Side-chain swaps in a nanobody against a LuxR family protein

The starting design was a 114-residue nanobody modelled against a putative LuxR family regulatory protein from Pseudomonas sp. M47T1, possibly a single domain of it. All structures and effects described here came from computation, not from experiment. Residues are numbered sequentially along each chain, without an antibody numbering scheme.

Target: MVHSGRGVSSVLSLVRSQDEISIGEFYDKAGDVLWLANLVHNALAIRIDTAVQQQLADSAAEAGLSPREREVLKWTAQGLTSVDVAKVLQLSERTVNFHIARCIEKLGVCNKLSAVVRAVLCGLI

Starting design: DVQLQESGGGLVQAGGSLRLSCAASGSILSFLLIGWWRQAPGKEREFVARILDRKNPYLADSVKGRFTISIDSAENTLALQMNRLKPEDTAVYYCFAIRGGRYWGQGTQVTVSS

Modelled complex:
């Protein structure tokens, strides 16, 4: 995922899709437009990422995953061990493993890796 | 687009049974997730049961052992068999599905009298 490329493309796409901006107006206000484009780009990128995360969280809830189970899967998908996930979430390792076992059961799979893979493919994390 | 239509709701006495059905436009096997949510008066919608990836059922703890969820591919419907109903099961039951987008039915009223 190329963050800088995605960010620039997002701003240009949104400007063109939401407003009609004349070529002359763009040239006359290039300095202000660039400053404003940076401000809008940052705000929209934050809102776009938040909306995607909310949609994934909603889908996980609709599939019956608790918020804590989803969080454990998200961190596990990023390569963290159960010990590291426990540190991030301020839980015991035992509690993290309990949530993983629940995810395995709910997703009908055999192990932690399969639970992460299925969750990603089903759009839950 | 996708249309979901529930049927089978009604009034039933405590301890009784009802079978809800949800008919979908297009193949019911095409959904990544299809299931049931319910909303009691004055409460938020709550998860009841769903089938994930056409064959992985999961039911909320509050209904596990009393409700069964299944797909009837021949009838192209999702079914929720509700047994040993309690007044607490009184709610509007919504069919819900995911296939690219998220789709809700109109809901069917289930009322369980004591």
């Amino acid at each position: 995922m190329v963050h800088s490329g995605r960010g620039v493309s997002s701003v240009l796409s949104l400007v063109r899709s939401q407003d009609e901006i004349s070529i002359g107006e763009f040239y006359d206000k290039a300095g202000d437009v660039l400053w404003l484009a940076n401000l809008v780009h940052n705000a929209l990128a934050i809102r776009i990422d938040t909306a995607v995360q909310q949609q994934l969280a909603d889908s996980a809830a609709e599939a019956g995953l608790s918020p804590r189970e989803r969080e454990v899967l998200k961190w596990t998908a990023q390569g963290l061990t159960s010990v590291d996930v426990a540190k991030v979430l301020q839980l015991s390792e035992r509690t993290v493993n309990f949530h993983i076992a629940r995810c395995i059961e709910k997703l009908g799979v055999c192990n932690k890796l399969s639970a992460v893979v299925r969750a990603v493919l089903c759009g839950l994390i | 687009d996708v249309q979901l239509q529930e049927s089978g709701g009604g009034l039933v006495q405590a301890g009784g049974s009802l079978r809800l059905s949800c008919a979908a436009s297009g193949s019911i096997l095409s959904f990544l997730l299809i299931g049931w949510w319910r909303q009691a008066p004055g409460k938020e919608r709550e998860f009841v049961a769903r089938i994930l990836d056409r064959k992985n059922p999961y039911l909320a703890d509050s209904v596990k052992g009393r409700f069964t969820i299944s797909i009837d591919s021949a009838e192209n419907t999702l079914a929720l068999q509700m047994n040993r109903l309690k007044p607490e099961d009184t709610a509007v039951y919504y069919c819900f599905a995911i296939r690219g987008g998220r789709y809700w039915g109109q809901g069917t009223q289930v009322t369980v009298s004591s």

The nanobody sat on a mostly helical surface. Its L33, W37, F47, F96 and R102 covered target A61 to G64, with binder R102 forming a salt bridge to E62. In CDR2, R50 hydrogen-bonded to the backbone of target A63 and K106, and Y58 lay against K106 while bonding to the target's own R102. Binder L32 and L52 rested on target C122, and binder D53 paired with target R118.

The first variant, F96->L/R102->N in CDR3, was inferior to the start by the score. Both original residues had touched target E62, and the swaps removed an aromatic ring and a complementary charge. The variant could not be placed reliably, and neither swap could be blamed alone.

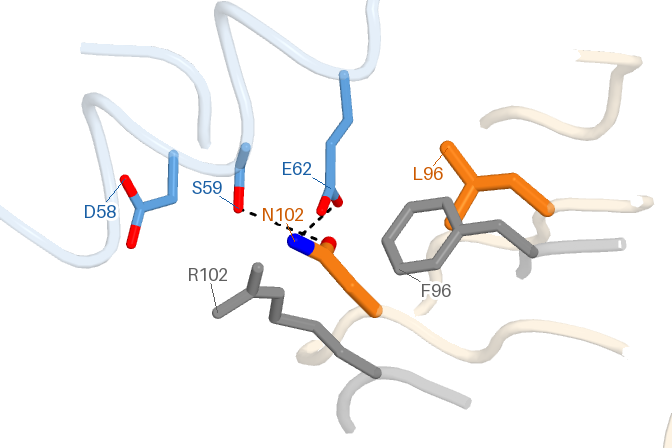
Binder F96->L/R102->N near target D58, S59 and E62, with old side chains gray, new ones orange and target residues blue. In every panel, a dashed line is a polar contact in that particular model; the description keeps to bonds found in a majority of the models.

L33->H in CDR1 gave a predicted loss. Leucine had rested on target A63, and a polar ring may suit that methyl group poorly, though the pose was too uncertain to tell.

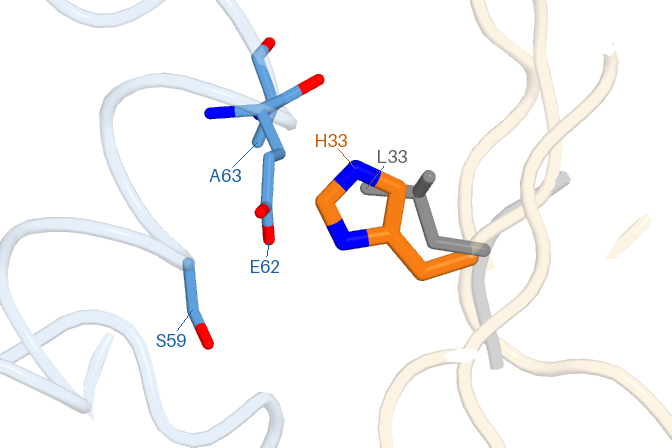
L33->H laid onto the earlier pose, with target S59, E62 and A63.

With I98->R in CDR3, predicted affinity rose sharply. Isoleucine had only grazed target S59 and E62, whereas arginine hydrogen-bonded to S59 and formed a salt bridge with E62. Its length and positive charge apparently made use of polar groups that a hydrocarbon could not. This variant became the current lead.

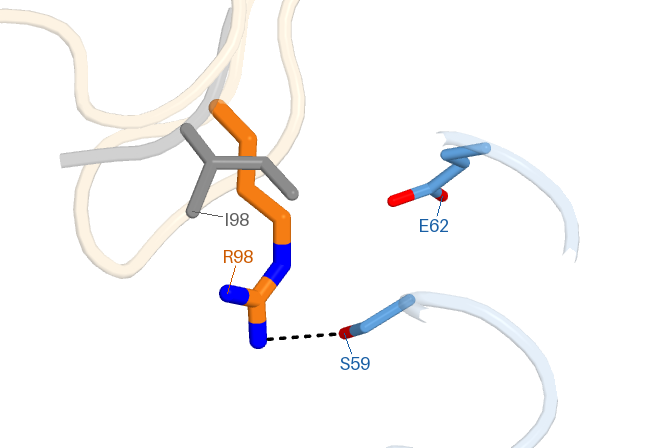
I98->R beside target S59 and E62.

N56->Y in CDR2 left the score essentially level. Asparagine's hydrogen bonds to the backbone of target K106 and L107 gave way to tyrosine lying against target R118 and bonding to it, while binder R102 lost a bond to the Q55 backbone. The exchange seemed even, and N56 stayed.

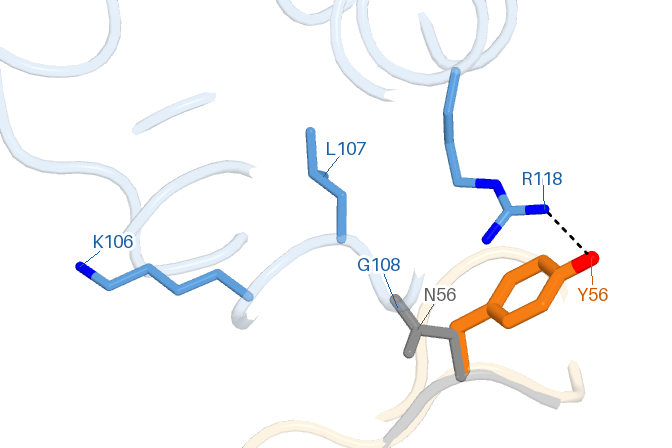
N56->Y among target K106, L107, G108 and R118.

L52->F in CDR2 was predicted to destabilize the complex greatly. Phenylalanine kept leucine's contact with target C122 and also reached L107 and R118, and binder D53 paired with R118. Binder F47, however, left target G64. The larger ring may have shifted the nanobody, a reminder that more contacts need not mean a better fit.

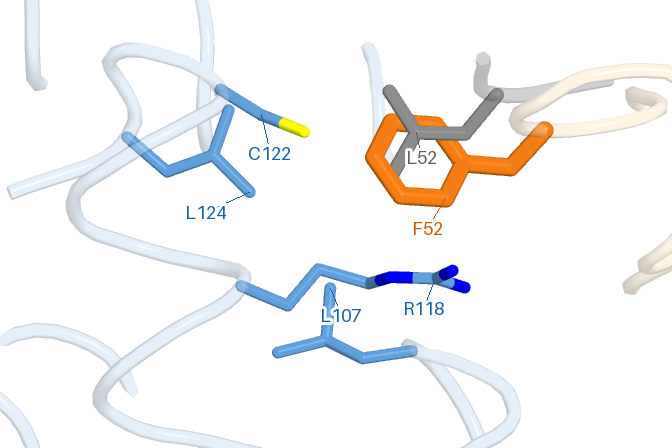
L52->F with target L107, R118, C122 and L124.

The CDR1 swap L33->I brought a predicted gain. In the current lead, leucine touched target E62 and A63; isoleucine kept these and added S59. Its branch near the backbone presumably fitted this helix better, even though binder R102 gave up contacts with Q55, S59 and E62. I33 was carried forward.

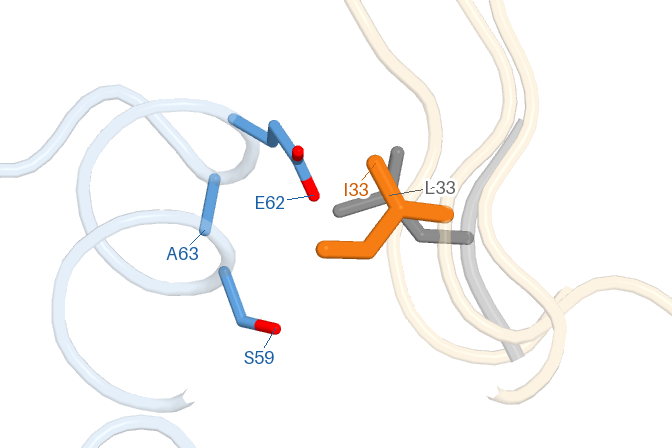
L33->I against target S59, E62 and A63.

K55->R in CDR2 made no appreciable difference to the score. Lysine had no lasting contact, and arginine merely put a positive charge near target R118, another positive residue. The swap was not kept.

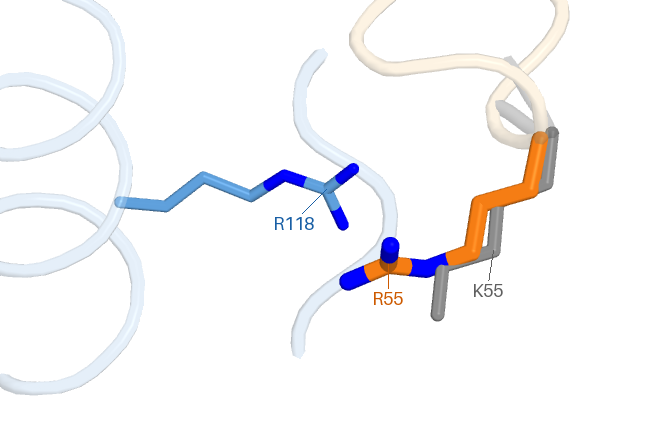
K55->R near target R118.

Predicted affinity fell steeply with R50->I in CDR2. Arginine had lain against target A63 and bonded to the backbone of A63 and K106. Isoleucine cannot donate such bonds, a likely cause, although the variant had no dependable pose to inspect.

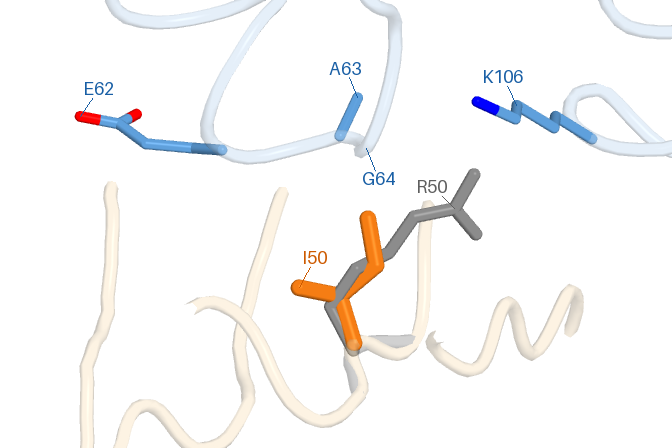
R50->I laid onto the earlier pose, with target E62, A63, G64 and K106.

R50->K was also far inferior by the score. Lysine preserved the charge, the contact with target A63 and the bond to the K106 backbone, but lost the bond to the A63 backbone. Binder I33 and Y58 also slipped off target S59 and G64, respectively. Charge alone seemed insufficient: arginine's broad guanidinium group could bridge separate stretches of backbone.

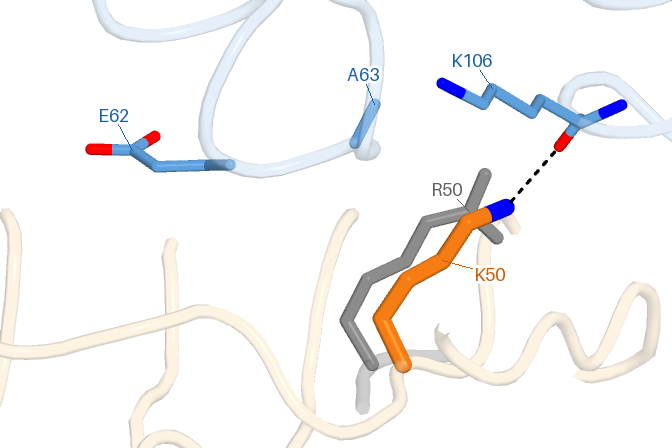
R50->K with target E62, A63 and K106.

The reversion R98->I produced a large predicted loss. Isoleucine touched target E62 but could not replace the salt bridge, and binder I33 lost contact with S59 and E62. This supported the value of a positive charge here.

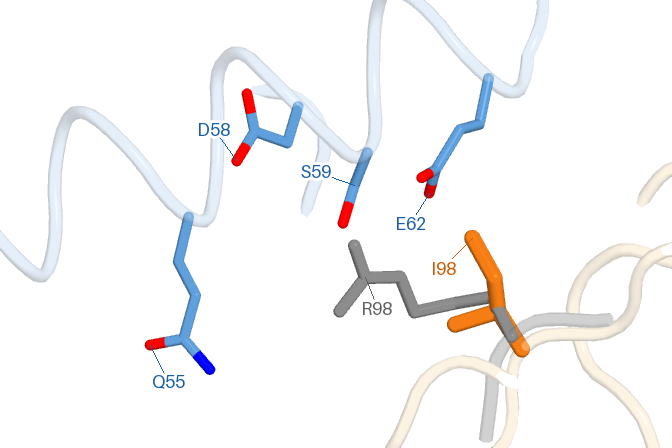
R98->I near target Q55, D58, S59 and E62.

R98->S was predicted to destabilize the complex, though less severely. Serine scarcely reached target E62, so the salt bridge again disappeared. Binder R102 picked up a hydrogen bond to S59, which perhaps softened the loss.

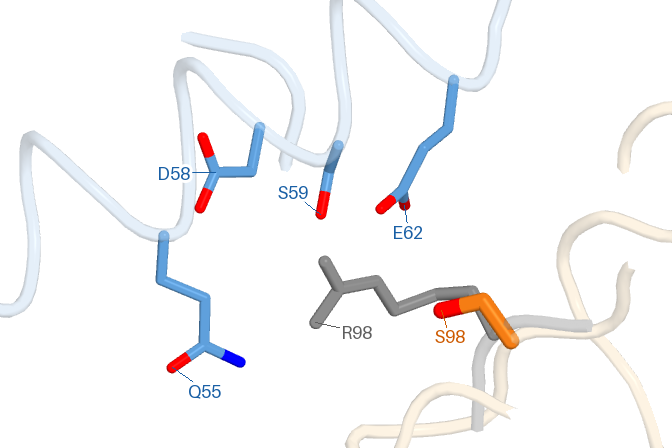
R98->S near target Q55, D58, S59 and E62.

L32->I/F96->L, spanning CDR1 and CDR3, proved superior by the score and became the current lead. Position 32 still touched target C122, and position 96 still touched E62. Elsewhere, the backbone of binder G100 gained a hydrogen bond to target Q55, and binder R102 settled against E62. CDR3 may have seated better, but the credit could not be divided between the swaps.

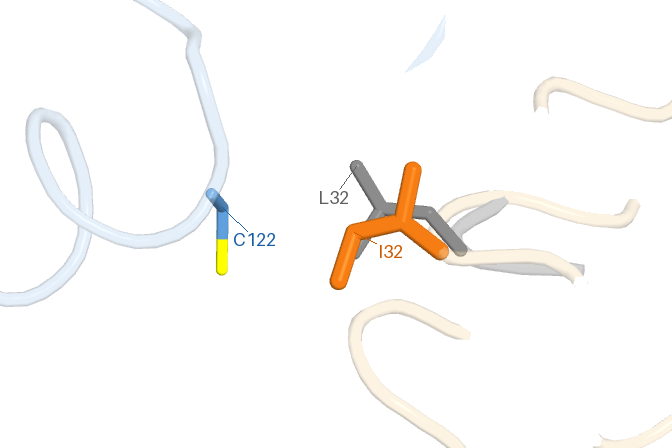
L32->I beside target C122.

Y58->T in CDR2 caused a large predicted loss. Tyrosine had lain against target G64 and K106 and hydrogen-bonded to target R102. Threonine offered only a bond to the K106 backbone, apparently a poor substitute for the ring's surface and reach.

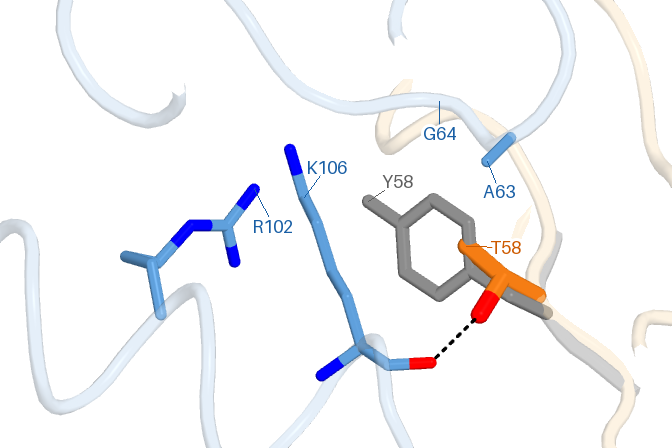
Y58->T with target A63, G64, R102 and K106.

With D53->P in CDR2, predicted affinity fell. Aspartate only brushed target C122 in the current lead, and the proline variant gained a backbone hydrogen bond to target R118. However, binder L52 lost C122 and binder R54 came close to the like-charged R118, suggesting that proline's rigid ring had reshaped the loop unfavorably.

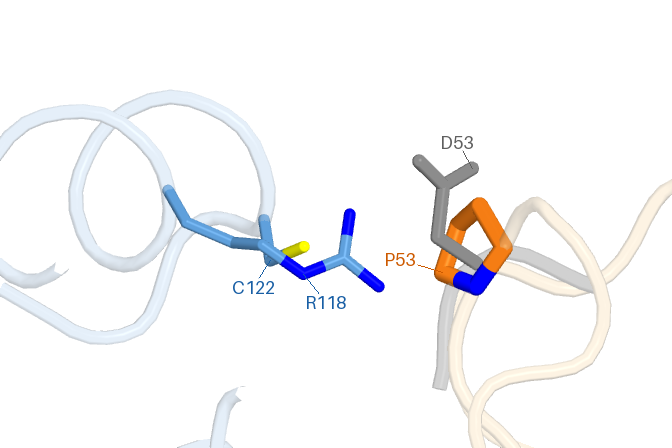
D53->P near target R118 and C122.

I32->F/R102->I was far inferior by the score. Phenylalanine still met target C122 and the new isoleucine still met E62, but binder R102's salt bridge was gone, and binder Y58 left target G64. The missing charge, the added bulk at 32, or both could have been responsible.

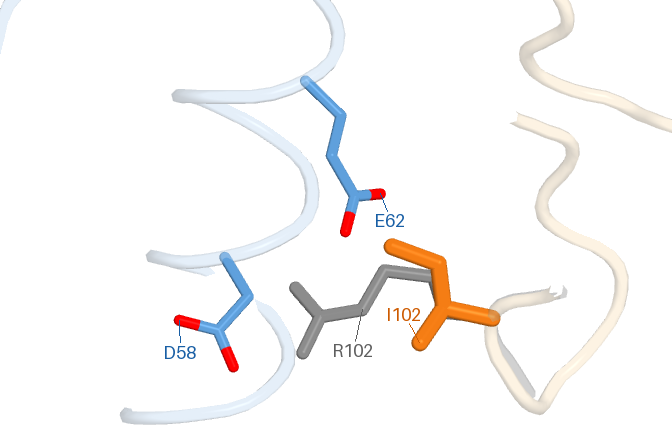
Binder R102->I beside target D58 and E62.

N56->Y, repeated on the current lead, again left predicted affinity about unchanged. Tyrosine once more traded bonds to the backbone of target K106 and L107 for contact and a bond with R118. Binder F47 and L52 gained contacts while Y58 lost one, and N56 was retained.

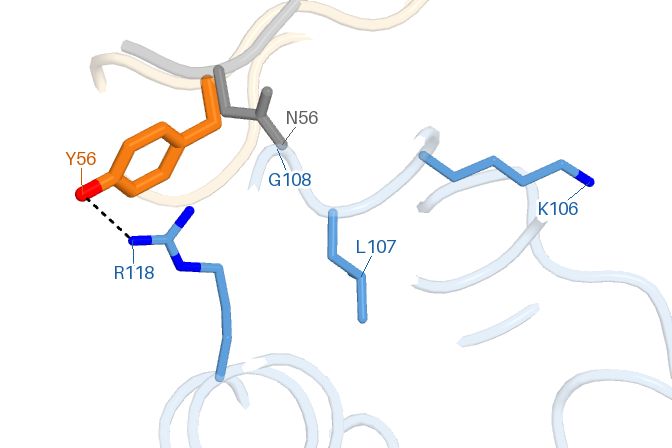
N56->Y with target K106, L107, G108 and R118.

Y58->V gave a predicted loss. Valine stayed against target K106 but reached neither G64 nor target R102. That this cost less than threonine hinted that nonpolar contact with the K106 side chain was worth keeping.

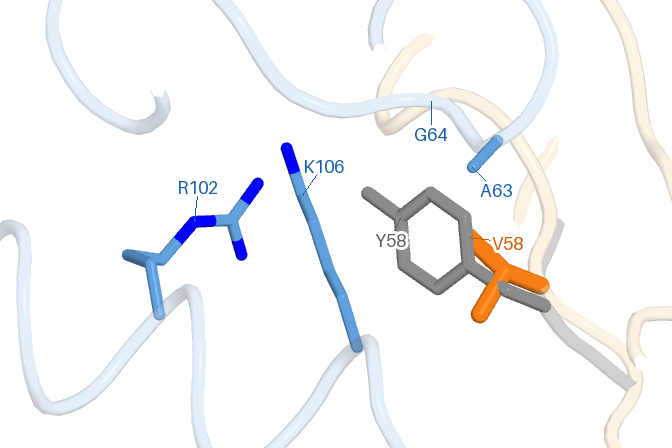
Y58->V with target A63, G64, R102 and K106.

R50->G/Y58->F was predicted to destabilize the complex severely. Glycine lost all of arginine's contacts, while phenylalanine lay against target E105 and K106 but lacked the hydroxyl that had bonded to target R102. Binder N56 also lost its bond to the L107 backbone. The earlier swaps at 50 made glycine a likely cause, but the pair left phenylalanine's effect unresolved.

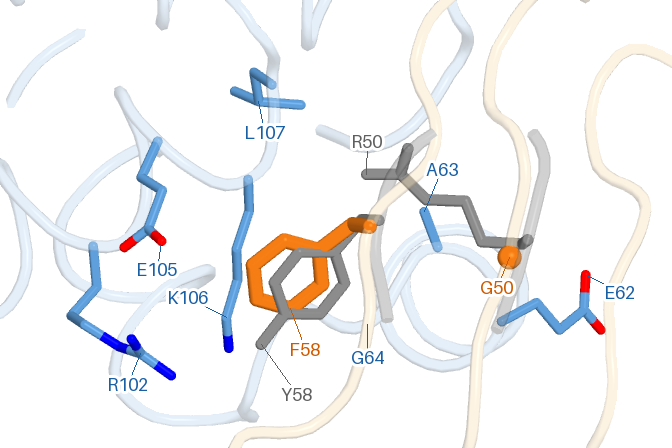
R50->G/Y58->F with target E62, A63, G64, R102, E105, K106 and L107.

Predicted affinity dropped heavily with Y58->K/R102->S, and no trustworthy pose emerged. Lysine would put a positive charge where tyrosine had met target R102 and K106, and serine could not form a salt bridge with E62. Either might have contributed.

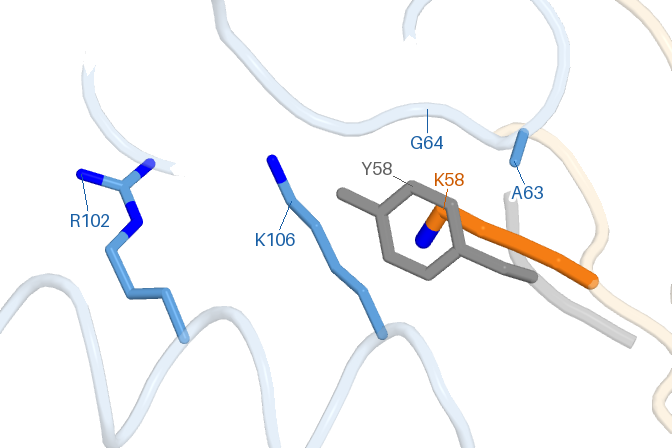
Y58->K with target A63, G64, R102 and K106.

The best design overall carried L32->I/L33->I/F96->L/I98->R. It was far superior to the start by the score, and its interface was predicted with confidence.

Final design: DVQLQESGGGLVQAGGSLRLSCAASGSILSFIIIGWWRQAPGKEREFVARILDRKNPYLADSVKGRFTISIDSAENTLALQMNRLKPEDTAVYYCLARRGGRYWGQGTQVTVSS

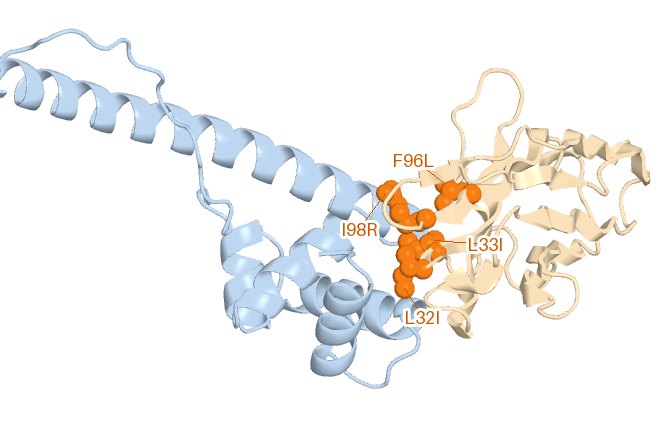
The final complex, with the target pale blue, the binder pale orange and side chains that differ from the start as orange spheres.

On this target, the predictions favor positive charge around E62. Binder R98 gave the clearest benefit, reaching S59 as well. Binder R102 also paired with E62, and every variant that replaced it lost ground, though it was never swapped alone. In CDR2, they favor arginine at 50 to bridge the backbone of target A63 and K106, and tyrosine at 58 to cover target G64 and K106 while bonding to target R102.

Around these anchors, the predictions favor aliphatic side chains of moderate size: isoleucine at 33 against target S59 and E62, leucine at 52 against C122, and the jointly introduced I32 and L96. Position 55 tolerated lysine or arginine, and 56 asparagine or tyrosine. In the final model, framework D61 and K64 formed salt bridges with target R102 and E105, respectively, but neither was varied. The changes to avoid are replacing R50, even with lysine, removing the charge at 98, shrinking Y58, and placing histidine at 33, phenylalanine at 52 or proline at 53.